Engineer: What chemical problem does this site pose? The target is a YlmC/YmxH-family sporulation protein from Caldibacillus debilis, and the binder is a nanobody.

Analyst: The site mixes grease with charge. The target offers a nonpolar patch, with Ile12, Met14, Leu64, Val70 and Phe72, but charged residues surround it: Glu10, Asp16, Glu68 and Asp69 are negative, while Arg18, Arg19, Lys65 and Arg74 are positive. A binder has to cover the patch and also answer those charges.

Engineer: Here are the sequences.
Target: MYFFQLQAKEIINMTDGRRLGVVVDLDIEPESGKIKSLIVRKRFSLRNRKDGKEEYVIPWSGILKIGEDVLFVRLNDGGKRKI
Starting nanobody: QVQLVESGGGLVQAGGSLRLSCAASGSVDRILNEGWYRQAPGKQRELVAAIFEDGDTLYADSVKGRFTISRDNAKNTVYLQMNSLKPGDTAVYYCNLFGINGKEYGTYWGQGTQVTVSS

Modelled complex:
Amino acid sequence: MYFFQLQAKEIINMTDGRRLGVVVDLDIEPESGKIKSLIVRKRFSLRNRKDGKEEYVIPWSGILKIGEDVLFVRLNDGGKRKI
Amino acid sequence: QVQLVESGGGLVQAGGSLRLSCAASGSVDRILNEGWYRQAPGKQRELVAAIFEDGDTLYADSVKGRFTISRDNAKNTVYLQMNSLKPGDTAVYYCNLFGINGKEYGTYWGQGTQVTVSS
Repeated sequence: MYFFQLQAKEIINMTDGRRLGVVVDLDIEPESGKIKSLIVRKRFSLRNRKDGKEEYVIPWSGILKIGEDVLFVRLNDGGKRKI
Repeated sequence: QVQLVESGGGLVQAGGSLRLSCAASGSVDRILNEGWYRQAPGKQRELVAAIFEDGDTLYADSVKGRFTISRDNAKNTVYLQMNSLKPGDTAVYYCNLFGINGKEYGTYWGQGTQVTVSS
């Protein structure tokens, strides 16, 4: 799977059904080359200008299902961070 | 536009079984997943089991081998078969449906059904 295919997916938190946004970056362990986490940010819109600076850090272990159009995740309260 | 109604909860002895049902009414263009969540007093709601549109299933570790999720498309109903029940399974169980209408995602929740497992 190419990175642009991953970026095209909607990220859905199964805890509350909320759309978290799209993948904007990866946290990669340099020695193993494994993906540690996905970095997810809401798409820019006029309604979310303030929220558009927040990122969600989703550990790879938090991915529940990789669908064609959607990535289902479980995100705990500590996943959100401000840039 | 979608309503979910749970049934099948109740009081049961440890080691017993229950089958929860979740009947969906209304329509959605595409169902992405359906599932069961539970919430015990003083705890956060947790995912118990999910069934995805391709038929894949996902279970919480605490219920693997004991619980089975299934779907009857003809009845628009999702089931949770709960076997070998333990007092720790005591909670309110919620049905959930996540779907798409057009380009808009929607999540729907039932009102919940109480499951009480006595020792």

Analyst: Residues are numbered sequentially along each chain, not by an antibody scheme. No experiment stands behind what follows: the structures and the outcomes alike are computed. In the starting model, the nanobody's Phe52 covers the target's Met14, Lys65 and Phe72, its Asp54 and Asp56 form salt bridges with Lys65, and its Arg30 pairs with Asp69. Phe98 and Tyr105, in the third loop (CDR3), reach Ile12, Glu10 and Arg19. This design is the first parent.

Engineer: Start with CDR1, where the nanobody's Asn33 lies against the target's Phe72. What does p.Asn33Ala do?

Analyst: The swap is predicted to be advantageous, so Ala33 joins the parent. The new side chain still rests on Phe72. A small nonpolar group probably suits that aromatic ring better than a polar amide does.

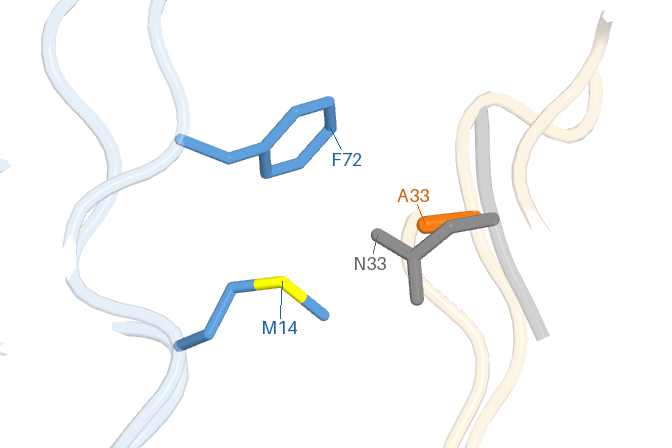
Close-up of p.Asn33Ala near the target's Met14 and Phe72, with the old side chain in gray, the new one in orange and the target's residues in blue. The close-ups each come from a single predicted structure, whose polar contacts are dashed; a bond that most other predictions lack is treated as absent in the text.

Engineer: Next is CDR2. Phe52 lies over the target's Met14, Lys65 and Phe72. What if p.Phe52Glu puts an acid there, near the lysine?

Analyst: That mutant is predicted to be severely damaging, and Phe52 stays. The model can't place Glu52 reliably, so its contacts can't be read. The likely reason is that a charged side chain is a poor replacement for an aromatic one over Met14 and Phe72, even with a lysine nearby.

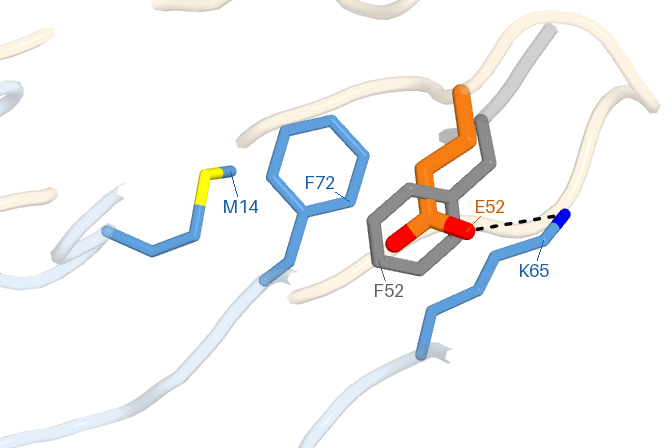
Close-up of p.Phe52Glu with the target's Met14, Lys65 and Phe72.

Engineer: Back in CDR1, Leu32 only grazes the target's Val70 and Phe72 in the current parent. How does p.Leu32Tyr fare?

Analyst: It is predicted to be advantageous, and Tyr32 is carried forward. The tyrosine hydrogen-bonds to the target's Asp69 and lies against both Asp69 and Val70. Elsewhere, the nanobody's Tyr37 gains a hydrogen bond to the backbone of Gly17. Tyrosine plausibly fits because it brings an aromatic ring and a polar hydroxyl to a spot where grease meets charge.

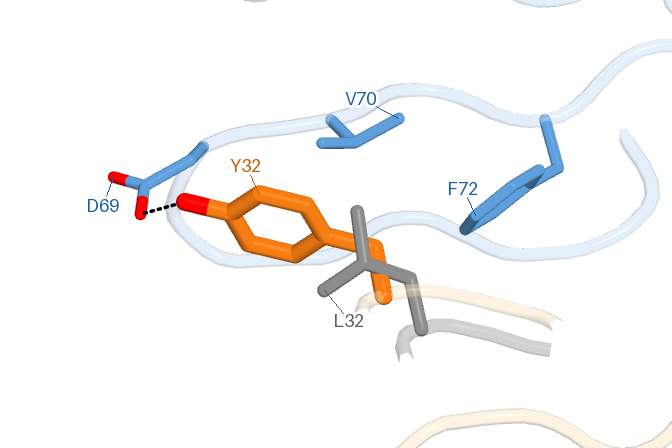
Close-up of p.Leu32Tyr with the target's Asp69, Val70 and Phe72.

Engineer: In CDR3, Asn101 has no lasting contact with the target. What does p.Asn101Ala change?

Analyst: Essentially nothing: the swap is predicted to be tolerated, with no gain, so the parent keeps Asn101. Ala101 makes no lasting contact either, which fits a position that plays little direct part in the interface.

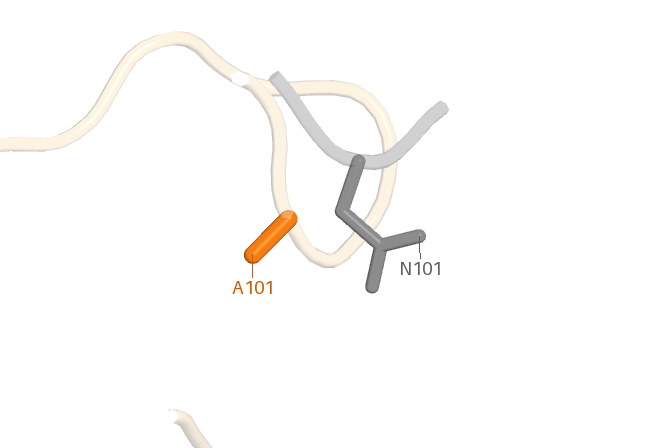
Close-up of p.Asn101Ala, with no target residue close enough to be drawn.

Engineer: Now a triple mutant: p.Tyr32Trp, p.Asp54Thr and p.Leu58Met. Tyr32 bonds to the target's Asp69 and covers Val70, Asp54 holds a salt bridge with Lys65, and Leu58 just brushes Leu64 and Arg74.

Analyst: Together they are predicted to be severely damaging, and none is kept. Trp32 covers Asp69, Val70 and Phe72 but loses the hydrogen bond. Thr54 still touches Lys65, without the salt bridge. Met58 sits more firmly on Leu64. The lost polar and charged links may matter more than the added surface, but the blame can't be divided among the three.

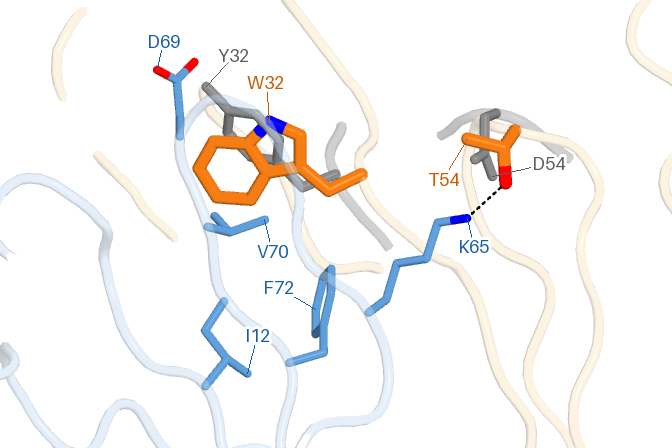
Close-up of p.Tyr32Trp and p.Asp54Thr with the target's Ile12, Lys65, Asp69, Val70 and Phe72.

Engineer: Another triple: p.Tyr32Asp, p.Ala33Pro and p.Phe52Leu. Tyr32 and Phe52 have the contacts already described, and Ala33 rests on the target's Phe72.

Analyst: This mutant is also predicted to be severely damaging, so the parent is unchanged. Asp32 only skims Val70 and Phe72. Pro33 touches Met14 and Phe72, while Leu52 keeps Lys65 and Phe72 but loses Met14. One plausible factor is that Asp32 puts a negative charge near the target's own Asp69, though the swaps can't be separated.

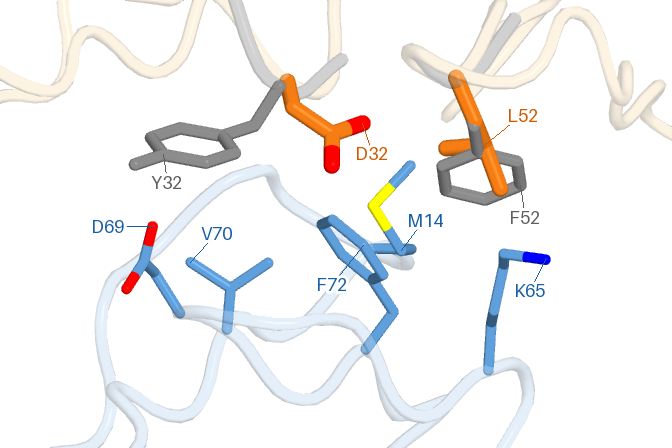
Close-up of p.Phe52Leu and p.Tyr32Asp with the target's Met14, Lys65, Asp69, Val70 and Phe72.

Engineer: Lys103, in CDR3, has no lasting target contact. Does p.Lys103Gly matter?

Analyst: It is predicted to be tolerated, level with the parent, which keeps Lys103. Gly103 makes no lasting contact either, so losing the lysine's charge seems to cost nothing at this spot.

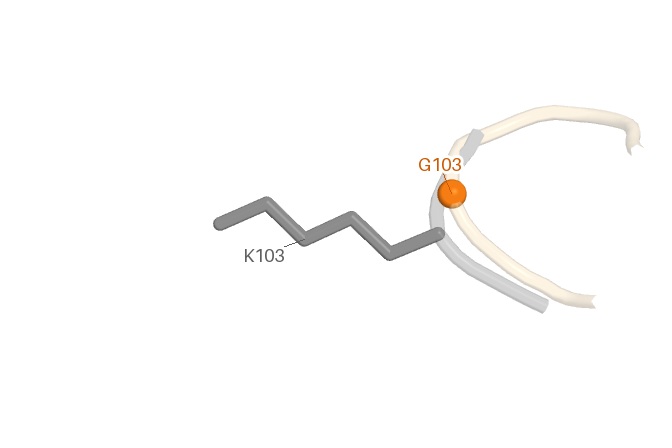
Close-up of p.Lys103Gly, with no target residue close enough to be drawn.

Engineer: What about p.Phe52Leu, p.Asp56Glu and p.Tyr105Asp together? Phe52 covers the target's Met14, Lys65 and Phe72, and Asp56 holds a salt bridge with Lys65. Tyr105 lies on Glu10, and its backbone hydrogen-bonds to Arg19.

Analyst: The combination is predicted to be severely damaging and goes no further. Leu52 keeps only Phe72. Glu56 retains its salt bridge, but Asp105 merely grazes Arg19 and no longer covers Glu10. The thinner contact at 52 and 105 is a reasonable suspect, though the mutant doesn't show which swap does the harm.

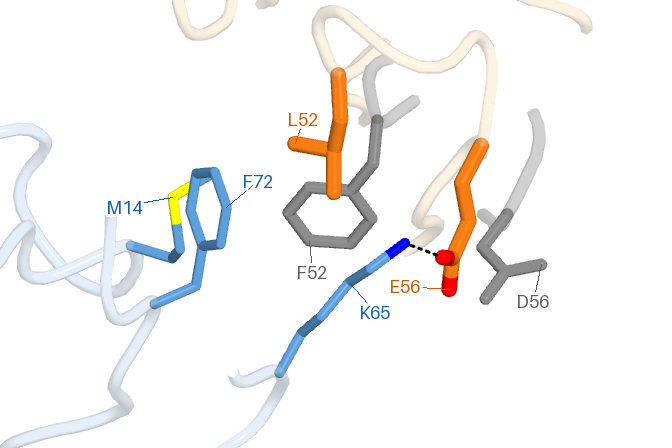
Close-up of p.Phe52Leu and p.Asp56Glu with the target's Met14, Lys65 and Phe72.

Engineer: Ala50, in CDR2, only skirts the target's Met14. Could p.Ala50Leu fill more space?

Analyst: It does reach Met14 properly, yet it is predicted to be damaging, so Ala50 stays. While Leu50 gains Met14, the nanobody's Leu47 and Phe52 both lose their contact with it, and Tyr37 loses its bond to the Gly17 backbone. The larger side chain probably displaces neighbors that were already doing useful work.

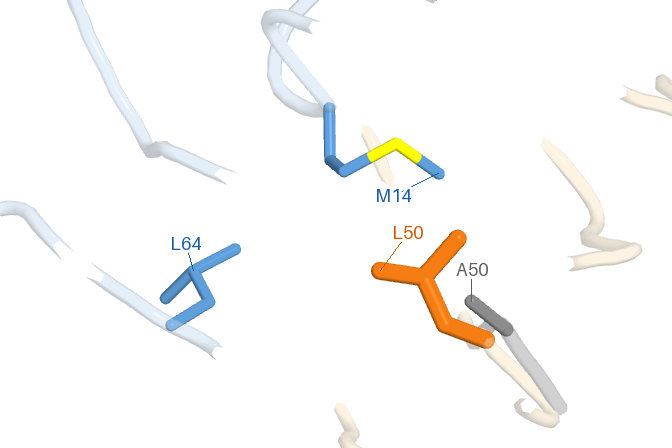
Close-up of p.Ala50Leu with the target's Met14 and Leu64.

Engineer: Next, p.Tyr32Phe, p.Leu58Phe and p.Tyr105Ser together. Tyr32 bonds to the target's Asp69, Leu58 brushes Leu64 and Arg74, and Tyr105 covers Glu10 while its backbone bonds to Arg19.

Analyst: That set is predicted to be damaging, and the parent stands. Phe32 covers Val70 and Phe72 but has no hydrogen bond to Asp69. Phe58 gains fuller contact with Leu64 and Arg74. Ser105 hydrogen-bonds to Arg19 but no longer covers Glu10. The missing hydroxyl at 32 and the small side chain at 105 could each contribute, but the result belongs to all three swaps.

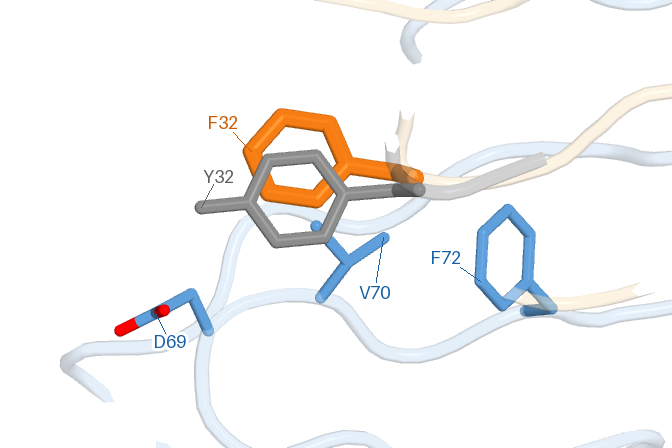
Close-up of p.Tyr32Phe with the target's Asp69, Val70 and Phe72.

Engineer: Take position 105 alone, then. With Tyr105 on the target's Glu10 and its backbone bonded to Arg19, what does p.Tyr105Trp do?

Analyst: It is predicted to be tolerated, neither better nor worse, so Tyr105 remains. Trp105 hydrogen-bonds to Glu10 and spreads over Glu10, Arg19 and Val70, while the nanobody's Thr107 loses its contact with Arg19. The contacts don't explain why the broader coverage brings no gain.

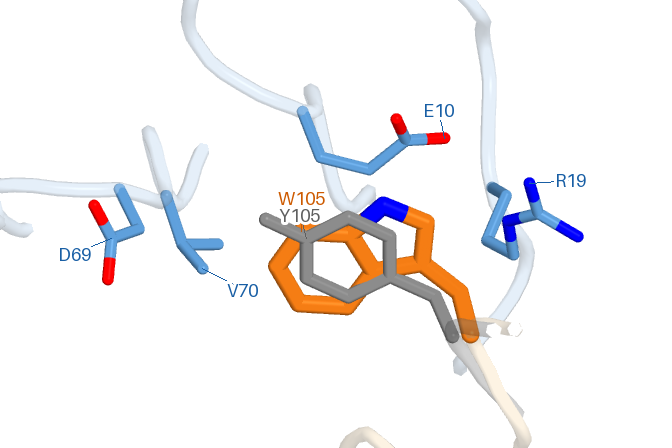
Close-up of p.Tyr105Trp with the target's Glu10, Arg19, Asp69 and Val70.

Engineer: And p.Tyr105Leu, which removes the aromatic ring from that same spot?

Analyst: Also predicted to be tolerated, with no real difference, and not adopted. Leu105 covers Glu10 and Val70, and its backbone keeps the bond to Arg19. The nanobody's Arg30 shifts its salt bridge from Asp69 to Glu68, and Phe98 loses Arg19 and Val70. A nonpolar side chain seems acceptable here even without a ring.

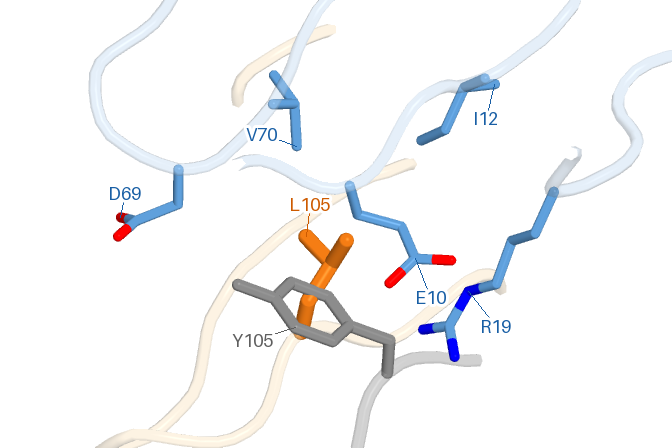
Close-up of p.Tyr105Leu with the target's Glu10, Ile12, Arg19, Asp69 and Val70.

Engineer: Thr107, at the end of CDR3, leans on the target's Arg19. What happens with p.Thr107Val?

Analyst: The mutant scarcely differs from the parent: the swap is predicted to be tolerated, and Thr107 is kept. Val107 still leans on Arg19. The two side chains are similar in size, and the hydroxyl apparently adds little.

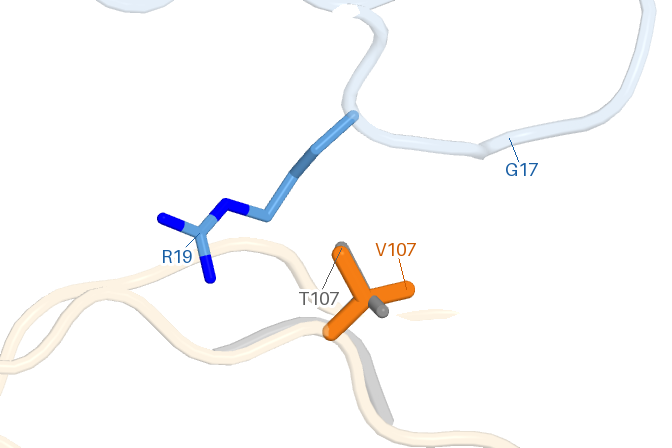
Close-up of p.Thr107Val with the target's Gly17 and Arg19.

Engineer: Now p.Val28Ile, p.Ile100Leu and p.Tyr105Phe together. Val28 and Ile100 have no lasting target contact, while Tyr105 covers Glu10 and its backbone bonds to Arg19.

Analyst: The trio is predicted to be advantageous, and all three swaps enter the parent. Phe105 covers Glu10, Ile12, Arg19 and Val70 and keeps the backbone bond. Leu100 now touches Asp69, but Ile28 still makes no lasting contact. Arg30 pairs with Glu68 instead of Asp69, and Tyr32 adds Phe72. Wider nonpolar contact from Phe105 is a plausible source of the gain, but nothing isolates it from the other two.

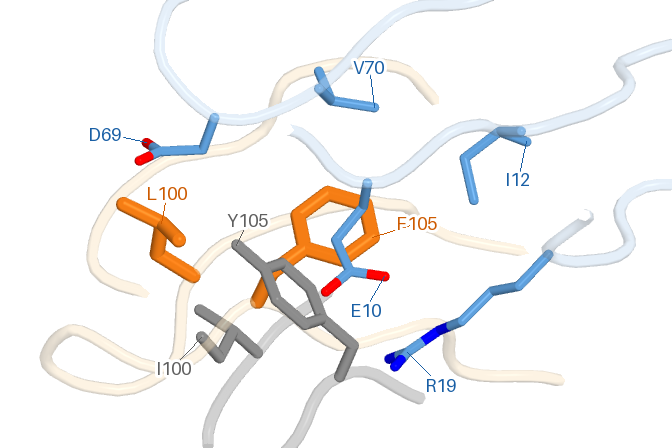
Close-up of p.Tyr105Phe and p.Ile100Leu with the target's Glu10, Ile12, Arg19, Asp69 and Val70.

Engineer: Asp54 holds its salt bridge with the target's Lys65 in this parent too. What does p.Asp54Thr do on its own?

Analyst: It is predicted to be damaging, so Asp54 stays. Thr54 hardly meets Lys65, and Tyr32 loses Phe72. Threonine has no charge to offer the lysine, which is the likeliest cause. This also makes Asp54Thr a plausible contributor to the earlier failed triple, though not its whole explanation.

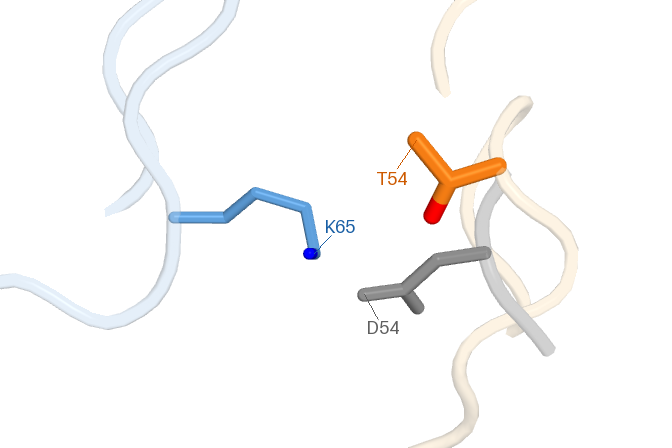
Close-up of p.Asp54Thr with the target's Lys65.

Engineer: Phe52 now covers the target's Met14, Leu64, Lys65 and Phe72. Would p.Phe52Gln, polar but uncharged, serve?

Analyst: The swap is predicted to be damaging, and Phe52 is retained. Gln52 hydrogen-bonds to Lys65 and still touches Lys65 and Phe72, but it loses Met14 and Leu64. One new polar link probably can't repay the lost nonpolar contact.

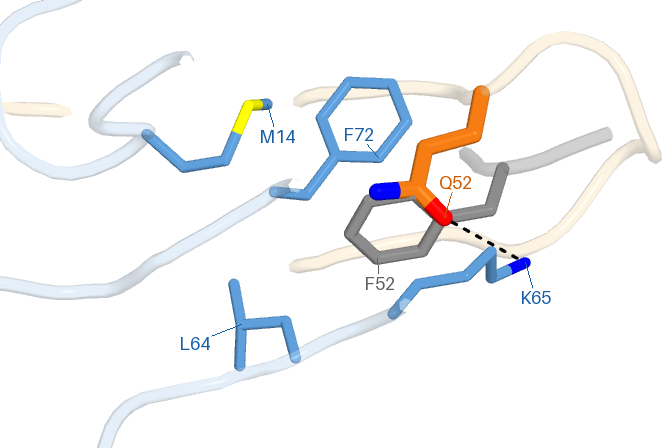
Close-up of p.Phe52Gln with the target's Met14, Leu64, Lys65 and Phe72.

Engineer: Position 107 once more: Thr107 leans on the target's Arg19. What about p.Thr107Pro?

Analyst: Predicted to be tolerated, on a par with the parent, so Thr107 stays. Pro107 only brushes Gly17 and Arg19, and Leu100 loses Asp69. The contact at 107 therefore looks dispensable.

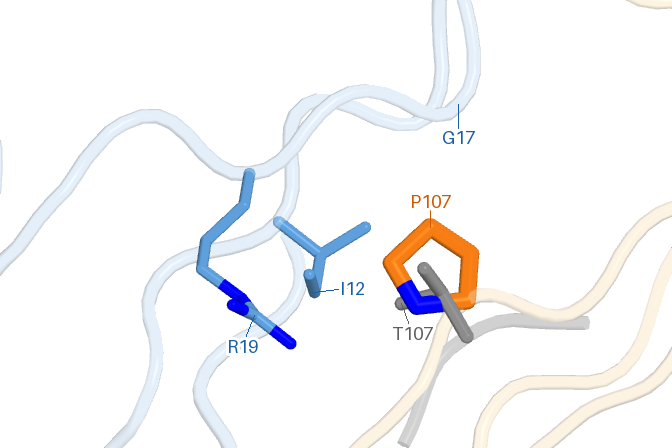
Close-up of p.Thr107Pro with the target's Ile12, Gly17 and Arg19.

Engineer: Which design stands at the end?

Analyst: The parent carrying Ile28, Tyr32, Ala33, Leu100 and Phe105. It is predicted to be far better than the starting nanobody, though the model is only moderately confident in its interface.
Final nanobody: QVQLVESGGGLVQAGGSLRLSCAASGSIDRIYAEGWYRQAPGKQRELVAAIFEDGDTLYADSVKGRFTISRDNAKNTVYLQMNSLKPGDTAVYYCNLFGLNGKEFGTYWGQGTQVTVSS

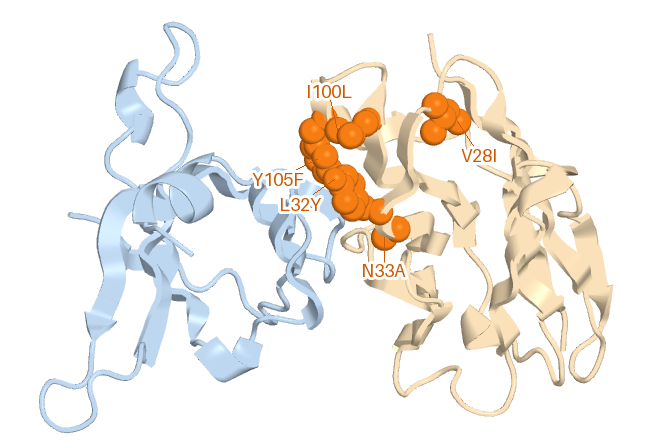
The whole final complex, with the target in pale blue, the nanobody in pale orange and the side chains that differ from the start as orange spheres.

Engineer: So what does this target want from a binder?

Analyst: The predictions favor a nonpolar center with matched charges around it. Position 52 wants phenylalanine over Met14, Leu64, Lys65 and Phe72: glutamate and glutamine are each predicted to be damaging alone, and leucine appears only in failed combinations. Position 54 wants aspartate for Lys65. Asp56 pairs with the same lysine, and glutamate keeps that bridge, but only within a failed set.

Position 32 favors tyrosine, which serves both Asp69 and the nonpolar surface. Tryptophan, aspartate and phenylalanine there were tried only in failed combinations, so their separate costs are unknown. Position 33 favors a small nonpolar residue against Phe72, and position 50 should stay small so that its neighbors keep Met14.

Position 105 accepts tyrosine, tryptophan or leucine about equally. Phenylalanine belongs to a favorable trio, while serine and aspartate appear only in failed sets. Positions 101, 103 and 107 tolerate the changes tried. Above all, avoid putting polar or charged groups in place of Phe52, giving up the charge that answers Lys65, or adding bulk at position 50.